An arginine stood out on one strand of our target, ATP synthase subunit delta from Alphaproteobacteria. It placed a positive charge at the edge of a largely hydrophobic site, formed by a helix and several neighbouring strands.

The target sequence was: MTSATQGSTGLAERYATALFELAEADKALDEVAAELKQLQELIQASGDLQRLIRSPVISRADQCRAIEAILKHLGVRDLTRRFVGLVAHNRRLFALPIIIDAFSRRLARDRGETTAEVTSAKPLTSDQLASIAAALKQVDGTQVSLTTRTDPELLGGLVVKIGSRMIDSSLRTKLLRLSFAIKGIG

We began with this 65-residue minibinder: SFDAFMEIFEKYLDKIRASDDKKEKEELERAFKKEYEKAMEDFSDDRELRILMAIMYAVLKFYVQ

Modelled complex:
Amino acid sequence: MTSATQGSTGLAERYATALFELAEADKALDEVAAELKQLQELIQASGDLQRLIRSPVISRADQCRAIEAILKHLGVRDLTRRFVGLVAHNRRLFALPIIIDAFSRRLARDRGETTAEVTSAKPLTSDQLASIAAALKQVDGTQVSLTTRTDPELLGGLVVKIGSRMIDSSLRTKLLRLSFAIKGIG
Amino acid sequence: SFDAFMEIFEKYLDKIRASDDKKEKEELERAFKKEYEKAMEDFSDDRELRILMAIMYAVLKFYVQ
Repeated sequence: MTSATQGSTGLAERYATALFELAEADKALDEVAAELKQLQELIQASGDLQRLIRSPVISRADQCRAIEAILKHLGVRDLTRRFVGLVAHNRRLFALPIIIDAFSRRLARDRGETTAEVTSAKPLTSDQLASIAAALKQVDGTQVSLTTRTDPELLGGLVVKIGSRMIDSSLRTKLLRLSFAIKGIG
Repeated sequence: SFDAFMEIFEKYLDKIRASDDKKEKEELERAFKKEYEKAMEDFSDDRELRILMAIMYAVLKFYVQ
């Protein structure tokens, strides 16, 4: 499969920054954020919508028409509708989920919230989440928006992602390092 | 540098996870805390890195109990 997602990160940041500035000027940051979250949840729940945004056989005109109908059903504000329409018109609809993520990170940063993403092999307990949240509050006195994911393939340990930084202290990665050390002698 | 801190973190985490003795785990955690505090000071102007290190320390403490 392609690595188009990596190439899309810089593109997504540019779109997200443009939307953030427009929404801030309209004093509608919260409303736009809620609408984008609503759309992202729909994308995650709908295989048809995922196909719509990623399919190479659906024409640009059909993508634009379909996404407009969805946004009308959701009742989003004109700014959100026009922005997503522009993304579709520019043949970038495939990047919409990444654009939404980038917007959310920018909004959190603007409000003194830092977004942290923690991936673990097993679901974190509520005590573990509270411990992380307490530690984060001590750092700068700002709230940290903590997102958690579970990925059993890590086998153990965790992956933490903050902005452009990532730490992988999973057992999966340690086993990979050992495998390379053994094979690298040959 | 941060790579040096990562090596220290993984060393202490591995030792704590391998230990069956709560007193030993607590001693290791206290020793790591000094390294953590030094790193927090060394990277005092890098907010994202300080947040990352805070999460790492919180996770290390899960294994101390």

That arginine, the target's R165, formed salt bridges with binder residues D46 and E48. The binder's third helix lay along the hydrophobic surface, while its first helix reached the target's I167 and K174. Here, residues numbered above 100 are the target's, and the rest are the binder's. All structures were modelled, and all effects on binding were computed from those models rather than measured.

## Variant 1: positions 9 and 52

With F9Y+L52I, predicted affinity was higher than for the starting design. On the third helix, I52 kept the leucine's contacts with I162 and I167 but exchanged V160 for R165. Nearby, I55 gained V118, although M56 lost I167. Y9, on the first helix, only grazed the target. Repacking of the third helix may have helped, but neither edit was tested alone. This variant became the current lead.

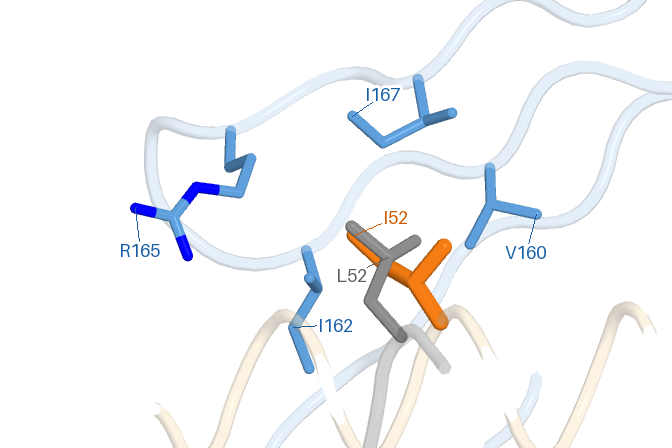
L52I is shown with the old side chain in gray, the new one in orange, and target residues V160, I162, R165 and I167 in blue. In every panel, a dashed line is a polar contact in that particular model; the text goes by what most predictions agree on, which may be fewer bonds.

## Variant 2: positions 40 and 59

Adding M40V+V59F raised predicted affinity. On the second helix, V40 gave up the methionine's contact with V139. Toward the end of the third, F59 lay against both G157 and L158, where valine had reached only L158. Glycine leaves room for a ring to approach the backbone, which plausibly suited phenylalanine. Both edits were carried forward.

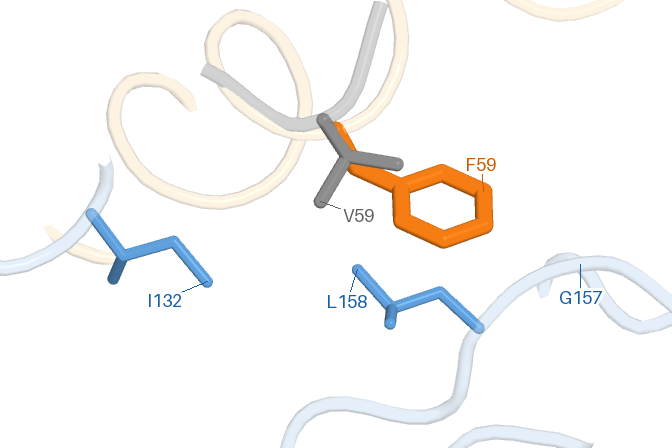
V59F is shown beside target residues I132, G157 and L158.

## Variant 3: positions 13, 51 and 58

L13S+I51L+A58Q gave higher predicted affinity than the current lead. Position 13 made no lasting target contact in either form. On the third helix, L51 retained V144 and I162 and added L136 and V139, while Q58 extended beyond alanine's I132 contact to S131 and A135. F59 also left G157 and gained V118, S120 and L124. Fuller coverage of the site was a likely cause, and the three edits entered the current lead together.

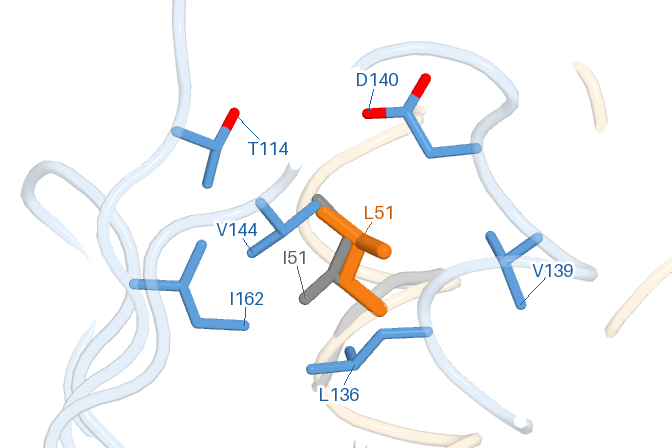
I51L is shown among target residues including L136, V139, V144 and I162.

## Variant 4: positions 17, 58 and 59

R17Q+Q58E+F59Y left predicted affinity about the same. Q17 removed a positive charge from beside K174, and E58 added a hydrogen bond to S131. Y59 kept L124 and L158 and hydrogen-bonded to the G157 backbone, but lost V118 and S120. The bridge from E48 to R165 also disappeared. Gains and losses may have cancelled, and the current lead stayed.

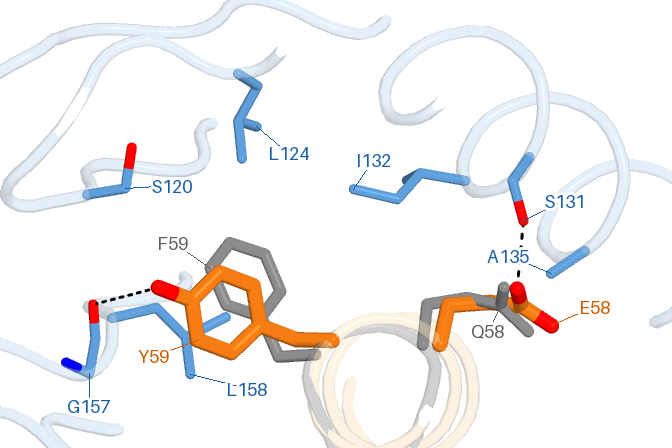
F59Y+Q58E is shown with target residues including L124, S131, G157 and L158.

## Variant 5: positions 51 and 59

Predicted affinity was lower with L51I+F59Q. Isoleucine at 51 touched T114 in place of L136, and Q59 held only L158, giving up V118, S120 and L124. A new salt bridge from R50 to D140 apparently did not repay the lost hydrophobic packing. Neither edit was kept.

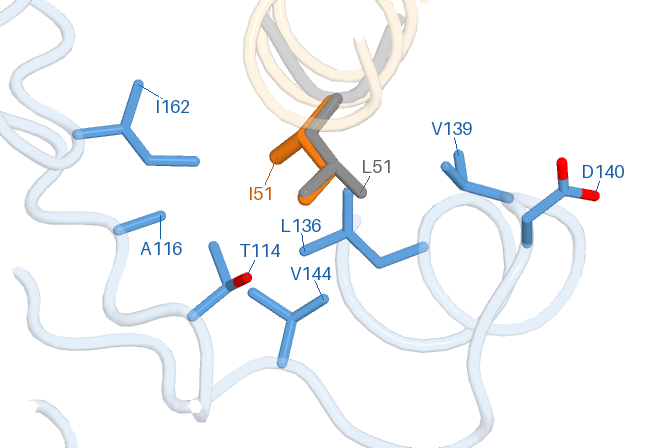
L51I is shown amid target residues including T114, L136, V139 and I162.

## Variant 6: positions 44, 52 and 59

S44A+I52L+F59V sent predicted affinity much lower and was discarded. Loop position 44 had no steady hold on the target before or after. L52 lost isoleucine's contact with R165, and the E48 salt bridge broke. The small V59 reached only L158, so removing the ring probably contributed, perhaps compounded by the changes around R165.

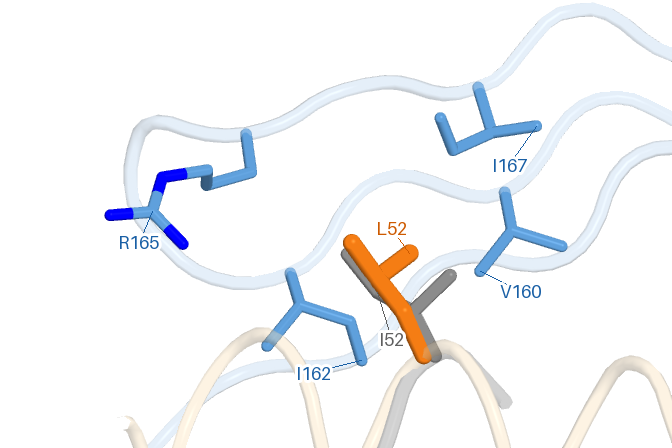
I52L is shown against target residues V160, I162, R165 and I167.

## Variant 7: positions 23 and 59

For K23E+F59V, predicted affinity came out lower. Position 23, on the second helix, engaged the target with neither charge. V59 again lost V118, S120 and L124, and M56 slipped off I167. With the other edit outside the interface, this pointed more directly to the value of the ring. The current lead was retained.

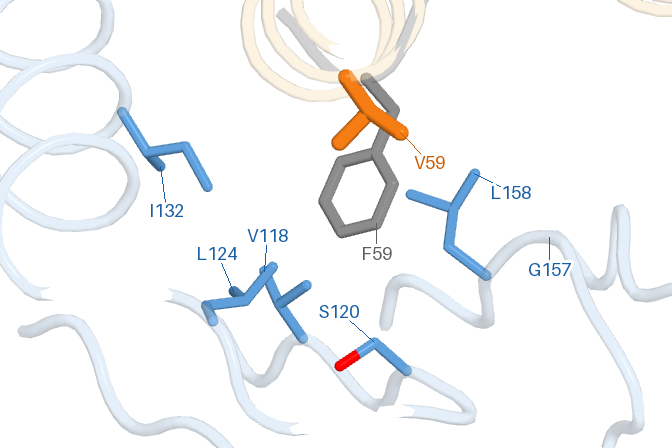
F59V is shown near target residues including V118, S120, L124 and L158.

## Variant 8: positions 2, 48 and 49

F2Y+E48D+L49I lowered predicted affinity and was dropped. Y2 still rested on I167, and I49 on R165. Early in the third helix, D48 kept I162 but no longer bridged to R165. Aspartate's shorter reach could explain that broken bridge, yet variant 4 had lost it without a net penalty, so the contacts did not settle the cause.

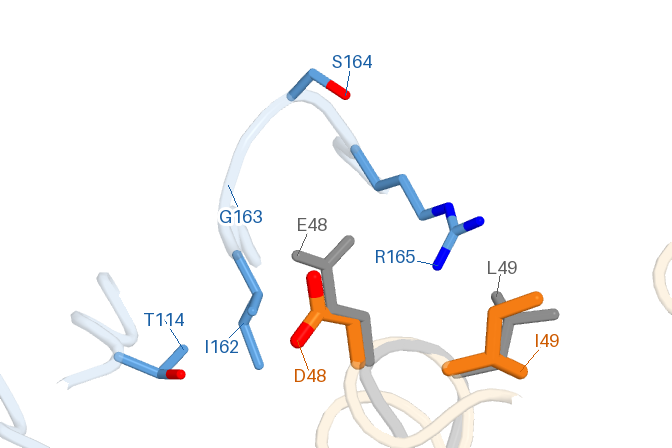
E48D+L49I is shown with target residues including I162 and R165.

## Variant 9: positions 14 and 48

After D14S+E48R, predicted affinity was essentially unchanged. On the first helix, S14 replaced a salt bridge to K174 with a hydrogen bond, and R17 no longer sat near that lysine. R48 lost the bridge to R165 but still leaned on I162. Tolerance of this charge reversal suggested that an acid at 48 was dispensable. The edits were not adopted.

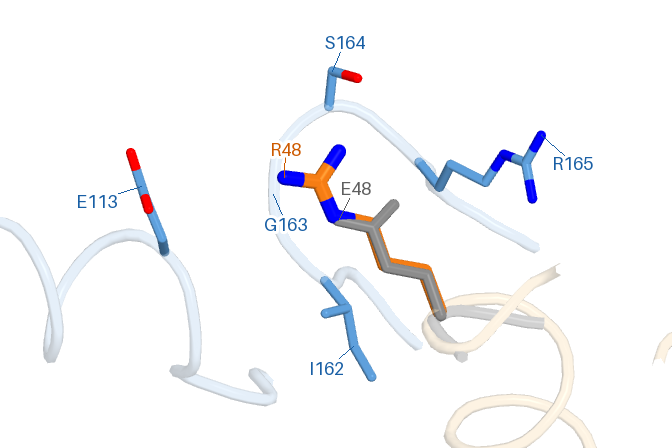
E48R is shown beside target residues including E113, I162 and R165.

## Variant 10: positions 6 and 49

Much lower predicted affinity followed M6F+L49D, and the current lead stood. Previously, M6 had rested on I167 and L49 on R165. The variant could not be placed reliably on the target, leaving its contacts unknown. A rigid ring may have fitted poorly where flexible methionine sat, or aspartate may have removed useful packing along the arginine's carbon chain.

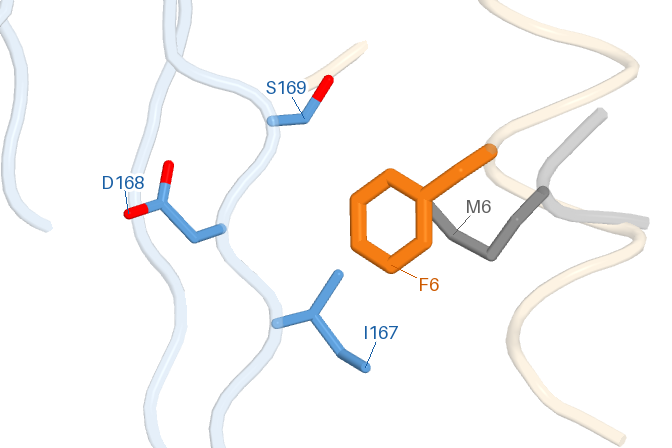
M6F is shown near target residues I167, D168 and S169, with the variant laid onto the current lead's pose.

## Variant 11: positions 55 and 59

I55V+F59L made predicted affinity far lower. In the middle of the third helix, V55 kept L136 and V160 but lost V118. L59 also lost V118, along with S120 and L124. Both replacements were hydrophobic but smaller, which suggested that this surface needed reach as well as nonpolar character. Both were set aside.

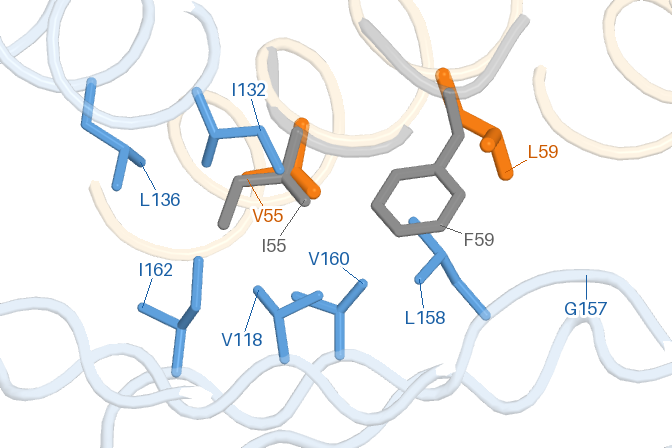
I55V+F59L is shown with target residues including V118, L136, L158 and V160.

## Variant 12: positions 14, 52 and 59

With D14Y+I52V+F59E, predicted affinity fell steeply. Y14 lost the bridge to K174, V52 let go of V160 and R165, and E59 retained only L158. Placing a carboxylate on a hydrophobic patch was probably costly, although all three edits removed contacts. None went forward.

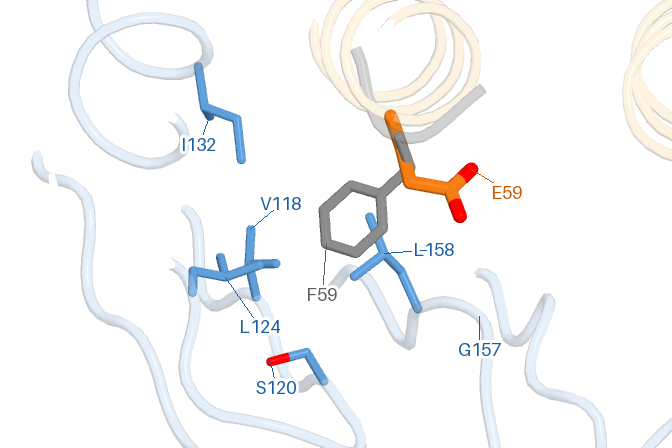
F59E is shown facing target residues including V118, L124 and L158.

## Variant 13: positions 14 and 58

D14W+Q58H had lower predicted affinity and was not retained. W14 offered no lasting contact in place of the K174 salt bridge. H58 kept A135 but lost S131 and I132, while neighbouring F59 traded V118 for G157. Histidine may have followed the target helix less well than flexible glutamine, though the lost bridge could also have mattered.

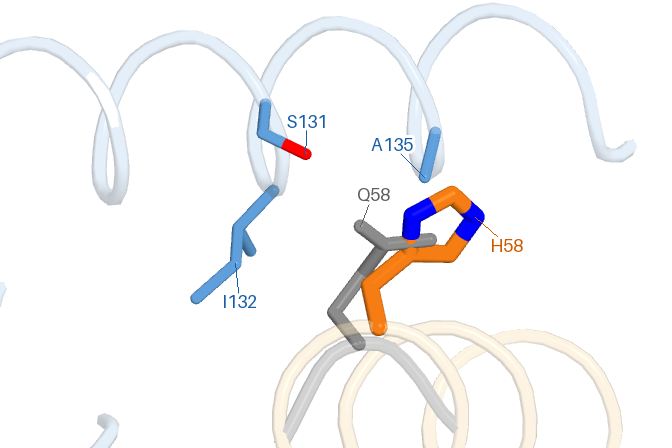
Q58H is shown alongside target residues S131, I132 and A135.

## Variant 14: positions 2 and 10

Predicted affinity was far lower for F2V+E10Y. On the first helix, V2 only brushed I167, where phenylalanine had packed. E10 had hydrogen-bonded to S169 and formed a salt bridge with K174. Y10 touched both and bonded to the S169 backbone, but lacked the charge. That loss, along with lost R165 contacts from E48 and L49, may have contributed. The current lead remained.

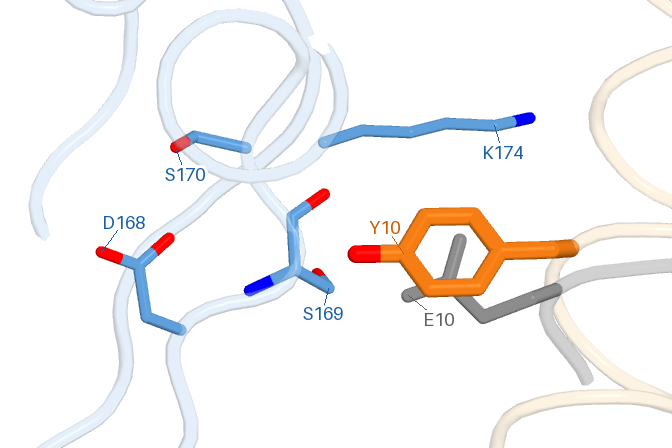
E10Y is shown with target residues D168, S169, S170 and K174.

## Variant 15: positions 10 and 50

E10Y+R50W yielded much lower predicted affinity and was discarded. R50, on the third helix, had only skimmed V139, whereas E10 had engaged S169 and K174. No dependable binding arrangement emerged from which to read new contacts. A second large drop involving E10Y cast suspicion on that edit, without clearing the bulky tryptophan.

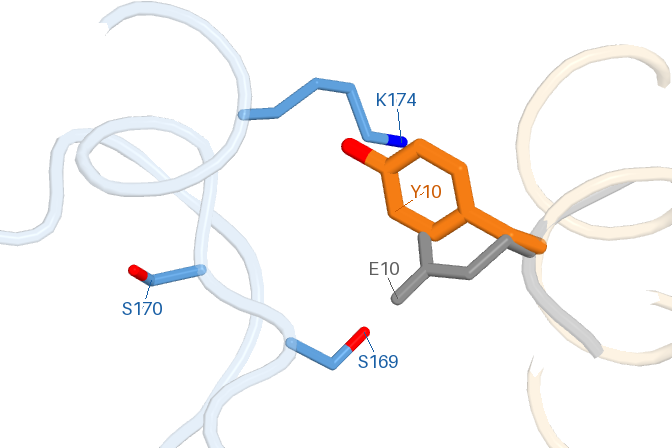
E10Y is shown near target residues S169, S170 and K174, with the variant superimposed on the current lead's pose.

## Variant 16: positions 10 and 59

E10L+F59H reduced predicted affinity. L10 touched S169 but supplied neither glutamate's hydrogen bond nor its salt bridge. H59 lay on G157 and L158, having lost V118, S120 and L124. A new hydrogen bond from Y63 to the G157 backbone seemed insufficient to offset these losses, and the edits were left behind.

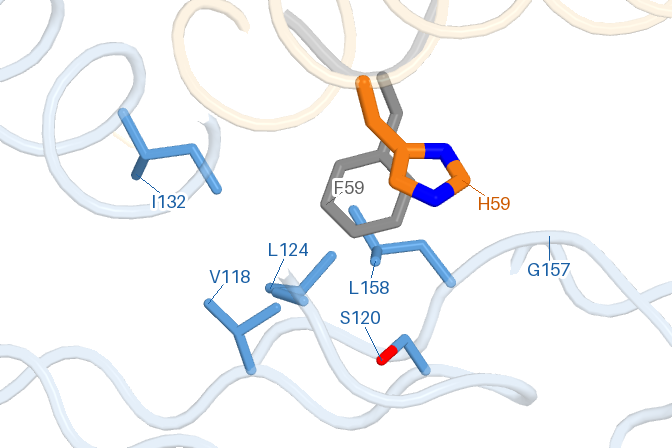
F59H is shown among target residues including V118, L124, G157 and L158.

## Variant 17: positions 2 and 58

Predicted affinity held roughly level with F2K+Q58E. K2 made only glancing contact with I167, and E48 and L49 lost their interactions with R165. E58 preserved glutamine's packing and again hydrogen-bonded to S131, perhaps compensating. Variant 14 had shared those losses, which further implicated E10Y in its decline. The current lead was not replaced.

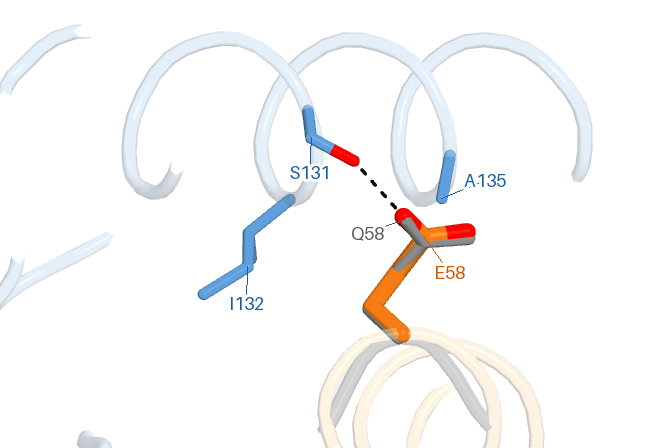
Q58E is shown next to target residues S131, I132 and A135.

## What the predictions favored

Variant 3 was the best design overall. It carried F9Y+L13S+M40V+I51L+L52I+A58Q+V59F, and its predicted affinity was far higher than at the start, with a confidently modelled interface.

Its sequence was: SFDAFMEIYEKYSDKIRASDDKKEKEELERAFKKEYEKAVEDFSDDRELRLIMAIMYQFLKFYVQ

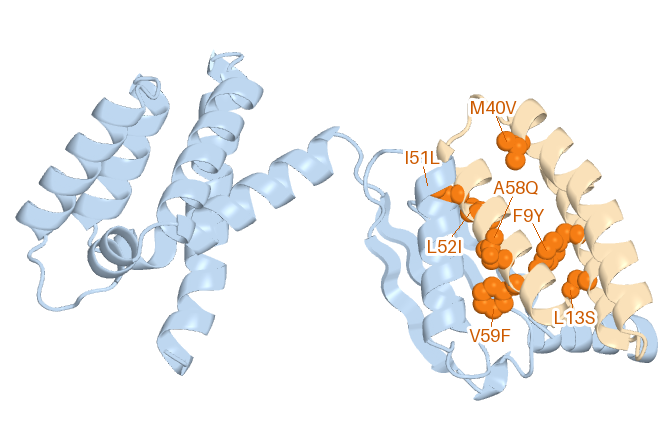
The whole final complex is shown with the target in pale blue, the binder in pale orange, and side chains that differ from the start as orange spheres.

The predictions favored a third helix that filled the target's hydrophobic surface: leucine at 51 against L136 and V139, isoleucines at 52 and 55 over the strands, and a large aromatic ring at 59 near L124 and L158. Phenylalanine served there, and tyrosine was tolerated. At 58, glutamine or glutamate suited the target helix, beside the unedited F62.

At the edges, they favored glutamate at 10 facing S169 and K174, and keeping M6 against I167 and L49 against R165. Aspartate or serine was acceptable at 14, while the ring at 2 and the acid at 48 appeared replaceable. Because edits came in groups, these preferences remained inferences. The changes to avoid, on these predictions, were smaller or charged residues at 59, valine at 52 or 55, bulky aromatics at 14, and loss of the acid at 10.